Q: What is the target?

A: It is an anti-anti-sigma factor from Cryptosporangium. The site is a surface of strands, with neighbouring loops and part of a helix.

Q: The target sequence is: MKDEVRVDGERPEFVPHGDGPPPAAATVSVQNQGDADREAFALVTFVGEIDLGTAPALGDTVLRGTTEATAVVLDLSAVTFLDSAGVRLLDNLVHAYEGRGCVVRLVAPEHGVARFTLTLCAFRSDLVETTVSAARDSLN

The starting binder, a nanobody, is: QVQLQESGGGLVQAGGSLRLSCAASGSISSIDIGGWYRQAPGKQREFVAISHLGRQYYAGSVKGRFTISRDNAKNTVYLQMNSLEPEDTAVYYCNVRSGLDSYWGQGTQVTVSA

Co-folded model of the target and the binder:
């Protein structure tokens, strides 16, 4: 079973009910990866908008969901919007993980929304890979 | 190896509809995230729609007109495009994450004439 935590934006909205899950501005899920033959890590998958409205709850959820991890991959491949507040969140997460002695990598595919913004902000390119498998391989 | 093949593009008049398909073949176990992106000439590739964990996400410019869906038994992602406008003209790319790997299709041209 995959762990998923939904984070709604802080903007007011009315959402009609239906059979499907309610709309959300962003979600984040944490999946533990690895087995006897591979390095263990927590895969954190972000989907949707990372901005001023969503970033605080996303950050809290991610840090609480990864307290036991010694390696974390932050997968941004399904991020649909990333602004300066979102970059600040990612920077704060990196600092928190490095402070714990946890190795952290980010995944921002070529042509993805996150890659564009991270490049413009000169985010630490040594931490950013194009695929989850490349990020996993870089953990050694 | 996994290959993605987009199909269903073409020329259509404004107000018309197209359905894009993205069939994944090769050694693929499942589609975890399925998505569509597009790139108009001289512009950066932009997000169109993503399907993940039973949820769908759309760019504001296509919301209400486009619908992403998928058939997991066939490892295929679809994009139904209704009420097409000239500004929807672009090369549409499929993107799929399966396990730890992400794959891109080669793209299919969509042209919407006024």
């Amino acid at each position: 079973m995959k762990d998923e935590v939904r984070v709604d934006g802080e903007r007011p909205e009315f959402v009609p009910h239906g059979d499907g899950p309610p709309p959300a501005a962003a979600t984040v899920s944490v999946q533990n990866q690895g087995d006897a033959d591979r390095e263990a890590f927590a895969l954190v998958t972000f989907v949707g908008e990372i901005d001023l409205g969503t970033a605080p709850a996303l950050g809290d959820t991610v840090l609480r969901g990864t307290t036991e991890a010694t390696a974390v991959v932050l997968d941004l491949s399904a991020v649909t919007f990333l602004d300066s507040a979102g970059v600040r969140l990612l920077d704060n997460l990196v600092h928190a993980y490095e402070g714990r002695g946890c190795v952290v990598r980010l995944v921002a595919p070529e042509h993805g929304v996150a890659r564009f913004t991270l490049t413009l902000c000169a985010f630490r390119s040594d931490l950013v890979e194009t695929t989850v498998s490349a990020a996993r391989d870089s953990l050694n | 190896q996994v290959q993605l093949q987009e199909s269903g593009g073409g020329l259509v008049q404004a107000g018309g509809s197209l359905r894009l398909s993205c069939a994944a073949s090769g050694s693929i176990s499942s589609i975890d995230i399925g998505g569509w992106y597009r790139q108009a000439p001289g512009k950066q590739r932009e997000f169109v729609a993503i399907s993940h964990l039973g949820r769908q996400y759309y760019a504001g410019s296509v919301k209400g007109r486009f619908t992403i869906s998928r058939d997991n038994a066939k490892n295929t992602v679809y994009l139904q495009m209704n009420s097409l406008e000239p500004e929807d003209t672009a090369v549409y790319y499929c993107n799929v994450r399966s396990g730890l790997d992400s794959y891109w299709g080669q793209g299919t041209q969509v042209t919407v004439s006024a």

How should I read the results?

A: Structures and outcomes alike come from a model's assessment of each interface, not from measurement. Numbering is sequential along each chain, with no antibody scheme.

Q: What does p.His52Arg/p.Arg55Lys do in the binder's CDR2?

A: Computed binding goes down. Originally, His52 rests on target Val47, while Arg55 forms a salt bridge with target Glu4 and lies against Arg6 and Thr27. The variant cannot be placed reliably, so its contacts are unknown.

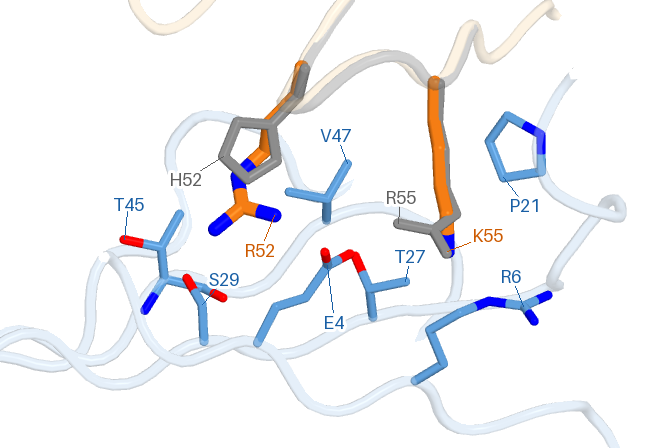
The p.His52Arg/p.Arg55Lys variant is laid onto the earlier pose, with old side chains gray, new ones orange, and target residues, including Glu4, Arg6 and Val47, blue. In every panel, a dashed line is a polar contact in that particular model; the description keeps to bonds found in a majority of the models.

Q: What about p.Leu100Asp in CDR3?

A: It lowers computed binding. Leu100 sits among target Gln33, Phe41, Val132 and Arg136. Aspartate yields no dependable pose, but a short, charged side chain probably suits this partly greasy patch poorly.

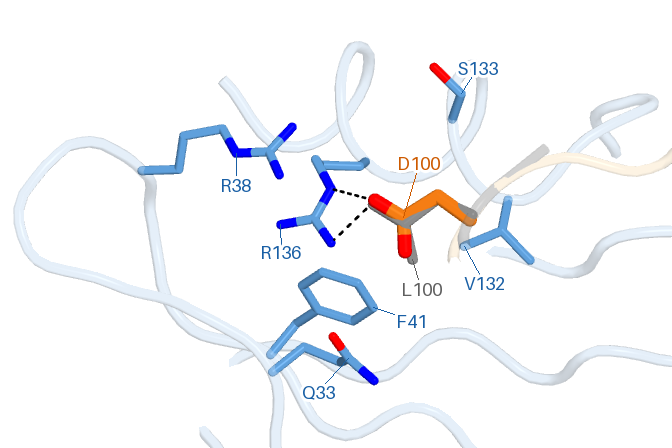
The change p.Leu100Asp is shown with target Gln33, Phe41, Val132 and Arg136.

Q: And p.Gly54Ser/p.Arg97Phe?

A: Computed binding falls. Gly54 in CDR2 has no stable partner, whereas Arg97 in CDR3 pairs with target Asp75. Phenylalanine cannot form that salt bridge, a plausible cost, though the pose is uncertain and neither change is isolated.

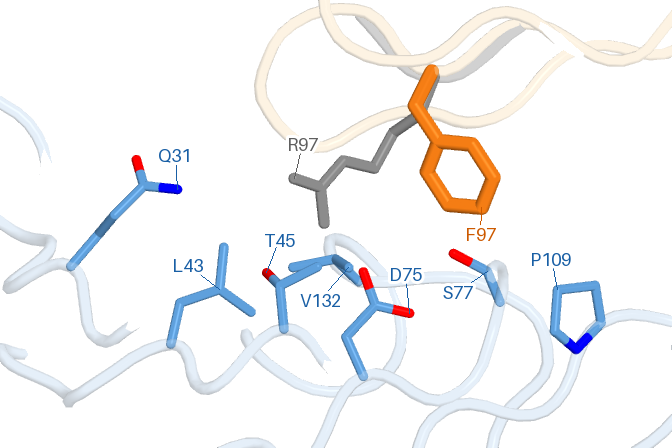
The change p.Arg97Phe is laid onto the earlier pose near target Thr45, Asp75 and Ser77.

Q: How does p.Leu53Ser/p.Tyr57Asn fare in CDR2?

A: Computed binding goes down, so the start remains the running best. Leu53 touches target Glu4, and Tyr57 hydrogen-bonds to target Thr27 while covering Val47 and Gly48. Smaller polar residues may sacrifice that packing, but there is no trustworthy pose to check.

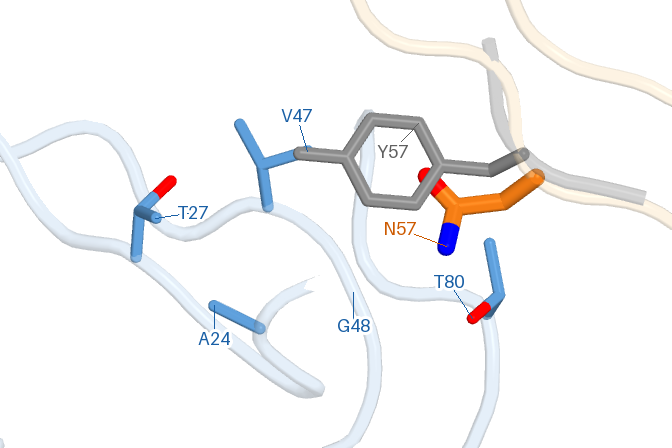
The change p.Tyr57Asn is shown with target Thr27, Val47 and Gly48.

Q: What happens with p.Gly54Asn/p.Tyr57Phe?

A: Computed binding goes up sharply, and both changes are carried forward. Phe57 lacks the hydroxyl that bonded to target Thr27, and its ring lies across Ala25, Ala26, Thr27, Val47 and Gly48, whose small side chains plausibly suit a flat, nonpolar partner. Asn54, like glycine, makes no lasting contact. Binder His52 gains a hydrogen bond to target Thr27, while binder Arg45 leaves target His111 and binder Arg55 loses its bridge to Glu4. This variant alone cannot divide the credit.

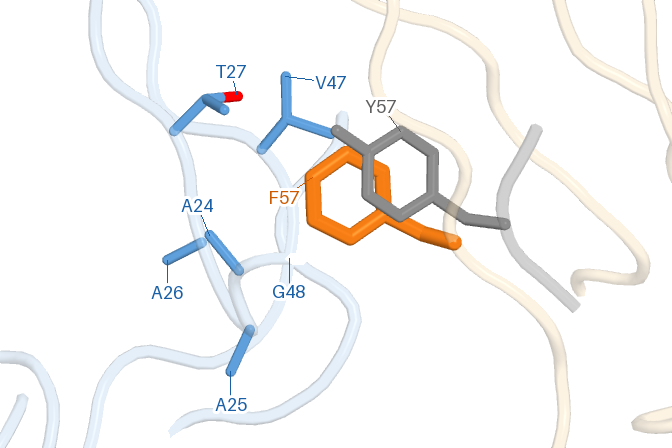
The change p.Tyr57Phe is shown with target Ala25, Ala26, Thr27, Val47 and Gly48.

Q: What does p.Ile50Leu do in CDR2?

A: It sends computed binding far down. Either side chain touches target Ala78, but the binder shifts: its Phe57 leaves target Thr27, and its Ile33 meets Ala78. Isoleucine's branching near the backbone may help seat the binder.

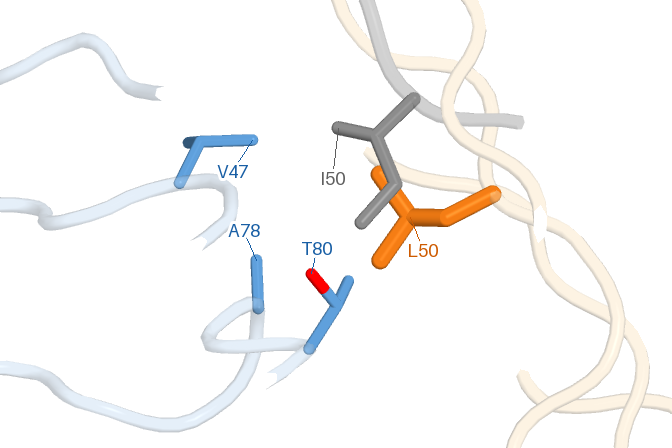
The change p.Ile50Leu is shown with target Val47, Ala78 and Thr80.

Q: And p.Leu53Trp/p.Arg97Lys?

A: Computed binding holds about level, and neither change is kept. Trp53 presses on target Thr27 and Ser29, which leucine only grazes. Lys97 hydrogen-bonds to target Ser77, replacing arginine's links to Thr45 and Asp75. Binder Arg55 gains a hydrogen bond to the target's Ala24 backbone, and binder Leu100 reaches target Leu43. Gains and losses may cancel.

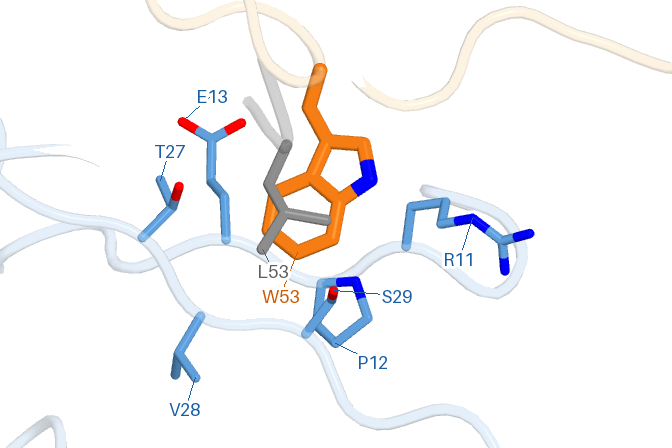
The change p.Leu53Trp is shown with target Thr27, Val28 and Ser29.

Q: What comes of p.Leu100Ile?

A: A large rise in computed binding makes this the running best. Ile100 keeps target Gln33 and Val132 and exchanges Phe41 for Arg136. Since the two side chains are equally large and both nonpolar, a better match of shape to the target's helix is a reasonable inference.

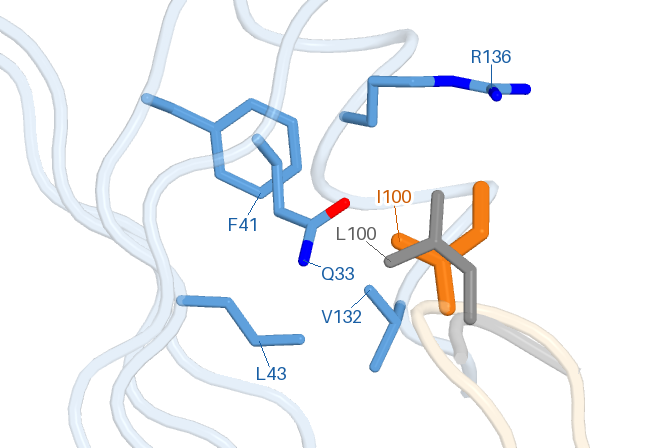
The change p.Leu100Ile is shown with target Gln33, Phe41, Val132 and Arg136.

Q: What about p.Asn54Gly/p.Phe57Tyr, restoring two starting residues?

A: Computed binding drops steeply. Gly54 loses asparagine's faint touch on target Arg6. Tyr57 still covers target Ala26, Val47 and Gly48, adds Ala24 and Ala25, and hydrogen-bonds to Thr27's side chain and backbone. Those extra contacts do not explain the drop, though stripping water from the hydroxyl may cost more than its bonds repay.

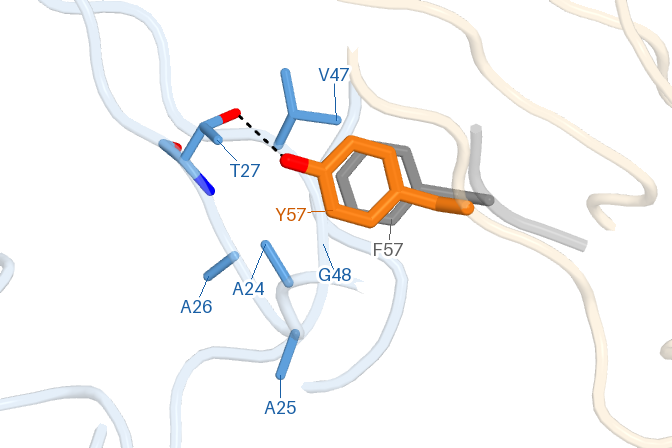
The change p.Phe57Tyr is shown with target Ala24 through Thr27, Val47 and Gly48.

Q: How does p.Asn54Phe compare?

A: Computed binding is essentially unchanged, so Asn54 stays. The ring leans on target Arg6, which asparagine merely brushes, suggesting that extra packing here matters little.

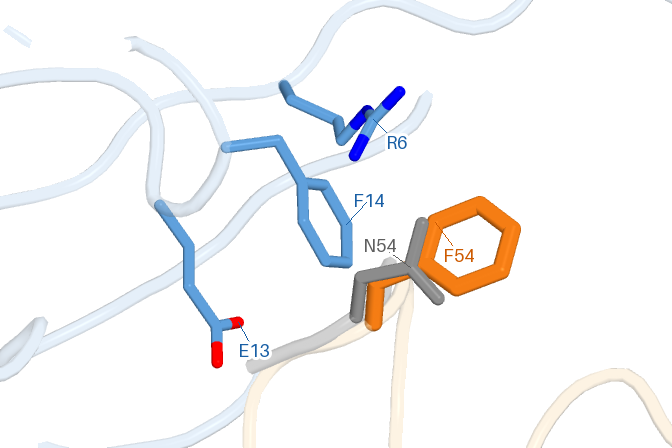
The change p.Asn54Phe is shown with target Arg6, Glu13 and Phe14.

Q: And p.Arg97Glu?

A: That takes computed binding down. The salt bridge to target Asp75 gives way to two neighbouring negative charges. Their repulsion probably outweighs Glu97's hydrogen bond to target Ser77 and the new contacts of binder Ile33 and Leu53 with target Val47 and Thr27, respectively.

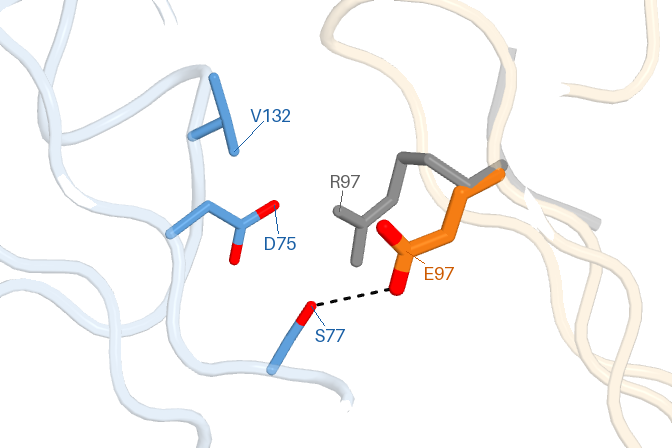
The change p.Arg97Glu is shown with target Asp75, Ser77 and Val132.

Q: What does p.Leu53Ala/p.Arg55Lys do?

A: Computed binding goes down a long way. In the running best, Leu53 contacts target Arg6 and Ser29, with a backbone hydrogen bond to Arg6, while Arg55 bridges to target Asp8 and touches Thr27. Ala53 holds no steady contact, Lys55 only skims target Ala24 and Thr27, and binder His52 loses its bond to Thr27. The loop seems to loosen, through either change or both.

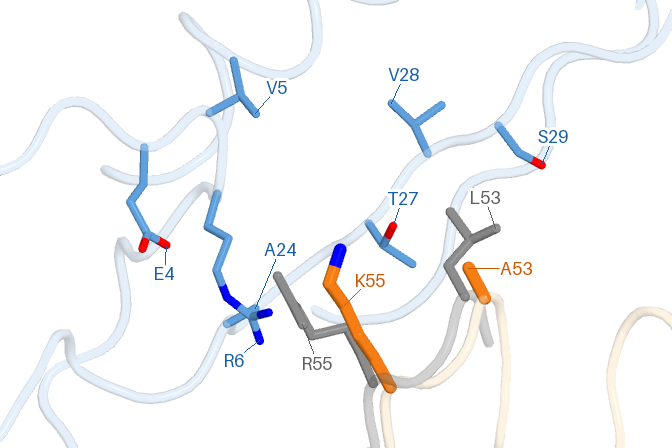
The changes p.Leu53Ala/p.Arg55Lys are shown with target Arg6, Ala24, Thr27 and Ser29.

Q: What about p.Phe57Tyr by itself?

A: Computed binding falls sharply. Tyr57 keeps target Val47 and Gly48 and hydrogen-bonds to Thr27, but loses packing against Ala26 and Thr27. Binder Ile100 also parts from target Gln33. This isolates the hydroxyl and supports the idea that this patch prefers a nonpolar ring.

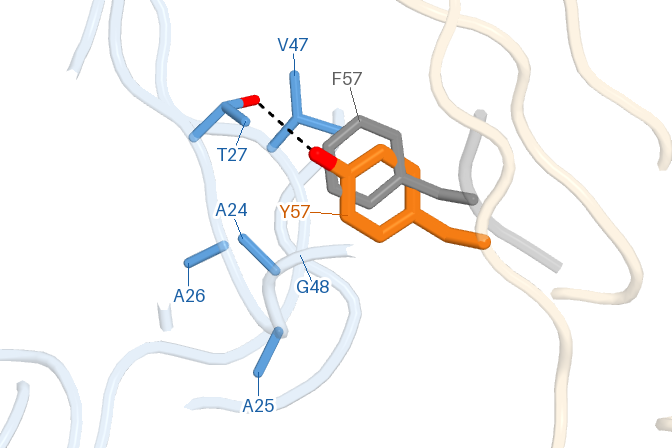
The change p.Phe57Tyr is shown with target Ala26, Thr27, Val47 and Gly48.

Q: How does p.Asp32Ser/p.Asn54Lys fare?

A: Computed binding declines. Asp32 in CDR1 sits near the like-charged target Glu4, and Asn54 grazes target Arg6. Neither replacement finds a stable partner, although binder Leu53 gains target Thr27. Removing a repulsion might be expected to help, so the contacts leave this unexplained.

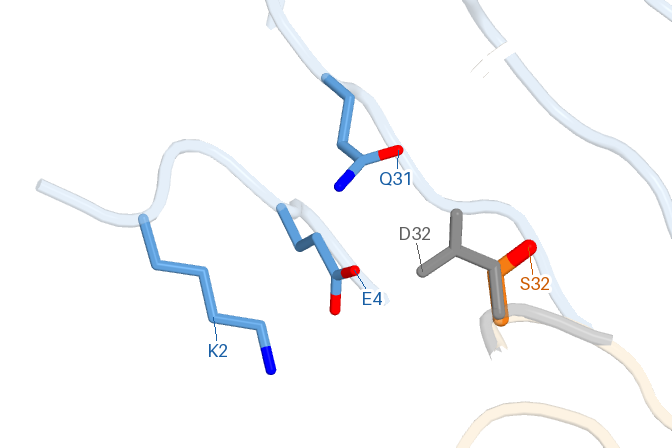
The change p.Asp32Ser is shown with target Lys2, Glu4 and Gln31.

Q: And p.Ile50Phe/p.Phe57Tyr?

A: There is a large drop in computed binding. Phe50 adds target Thr80 to isoleucine's contacts with Val47 and Ala78, while Tyr57 trades packing on target Ala26 and Thr27 for hydrogen bonds to Thr27. Tyrosine alone already produces a large drop, so Phe50's own effect is unclear.

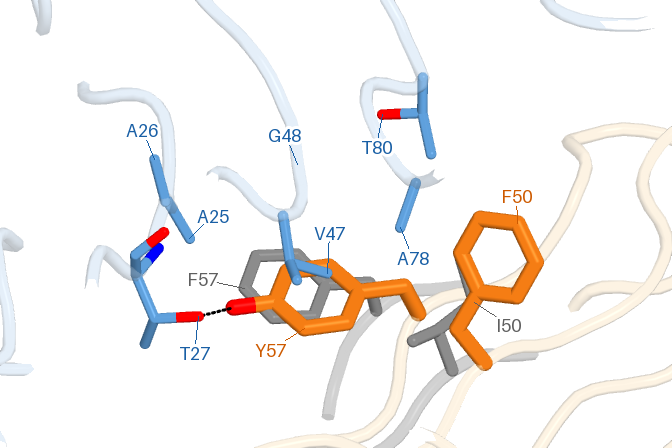
The changes p.Ile50Phe/p.Phe57Tyr are shown with target Thr27, Val47, Ala78 and Thr80.

Q: What happens with p.Ser30Asn/p.Arg55Glu?

A: Computed binding goes up, and both changes are kept. Arg55's salt bridge to target Asp8 is replaced by one from Glu55 to target Arg6. Glu55 also retains Thr27 and lies against Arg6 and Ala24, and binder Leu53 gains target Thr27. Position 30 in CDR1 has no steady contact before or after, so the new charge pair is the likelier cause, though it is not isolated.

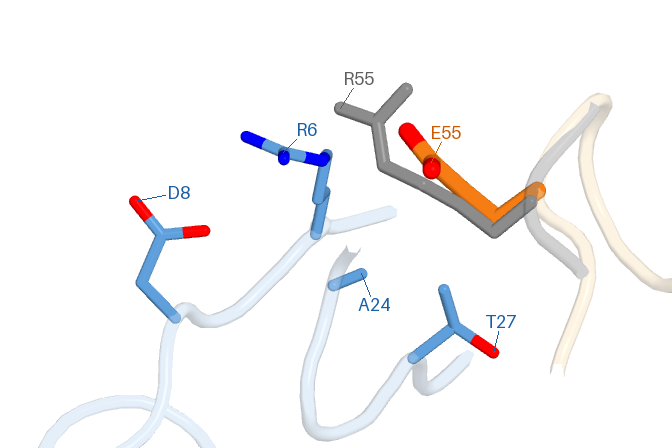
The change p.Arg55Glu is shown with target Arg6, Asp8, Ala24 and Thr27.

Q: Which design is best overall?

A: It is the one carrying p.Ser30Asn/p.Gly54Asn/p.Arg55Glu/p.Tyr57Phe/p.Leu100Ile. Its computed binding is far above the start's, and its interface is confidently predicted.

Its sequence is: QVQLQESGGGLVQAGGSLRLSCAASGSISNIDIGGWYRQAPGKQREFVAISHLNEQFYAGSVKGRFTISRDNAKNTVYLQMNSLEPEDTAVYYCNVRSGIDSYWGQGTQVTVSA

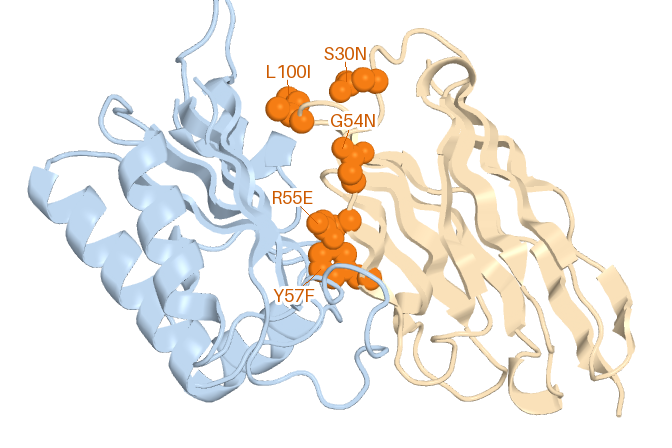
The final complex is shown with the target pale blue, the binder pale orange, and side chains that differ from the start as orange spheres.

Q: What does this target want from a binder?

A: The predictions most clearly favor nonpolar side chains of particular shapes: Phe57 over the target's Ala25 to Thr27, Val47 and Gly48, Ile100 against its Gln33, Val132 and Ser133, and Ile50 on its Val47 and Ala78. They also favor complementary charges, with Arg97 facing target Asp75 and, less certainly, Glu55 facing target Arg6. Paired changes suggest keeping His52, which hydrogen-bonds to target Thr27 and Ser29, and a bulky residue at binder position 53, while position 54 accepts asparagine or phenylalanine.

On the binder, the predictions disfavor tyrosine at 57, leucine at 50, glutamate at 97 and aspartate at 100. As Tyr57 shows, an added hydrogen bond need not raise computed binding.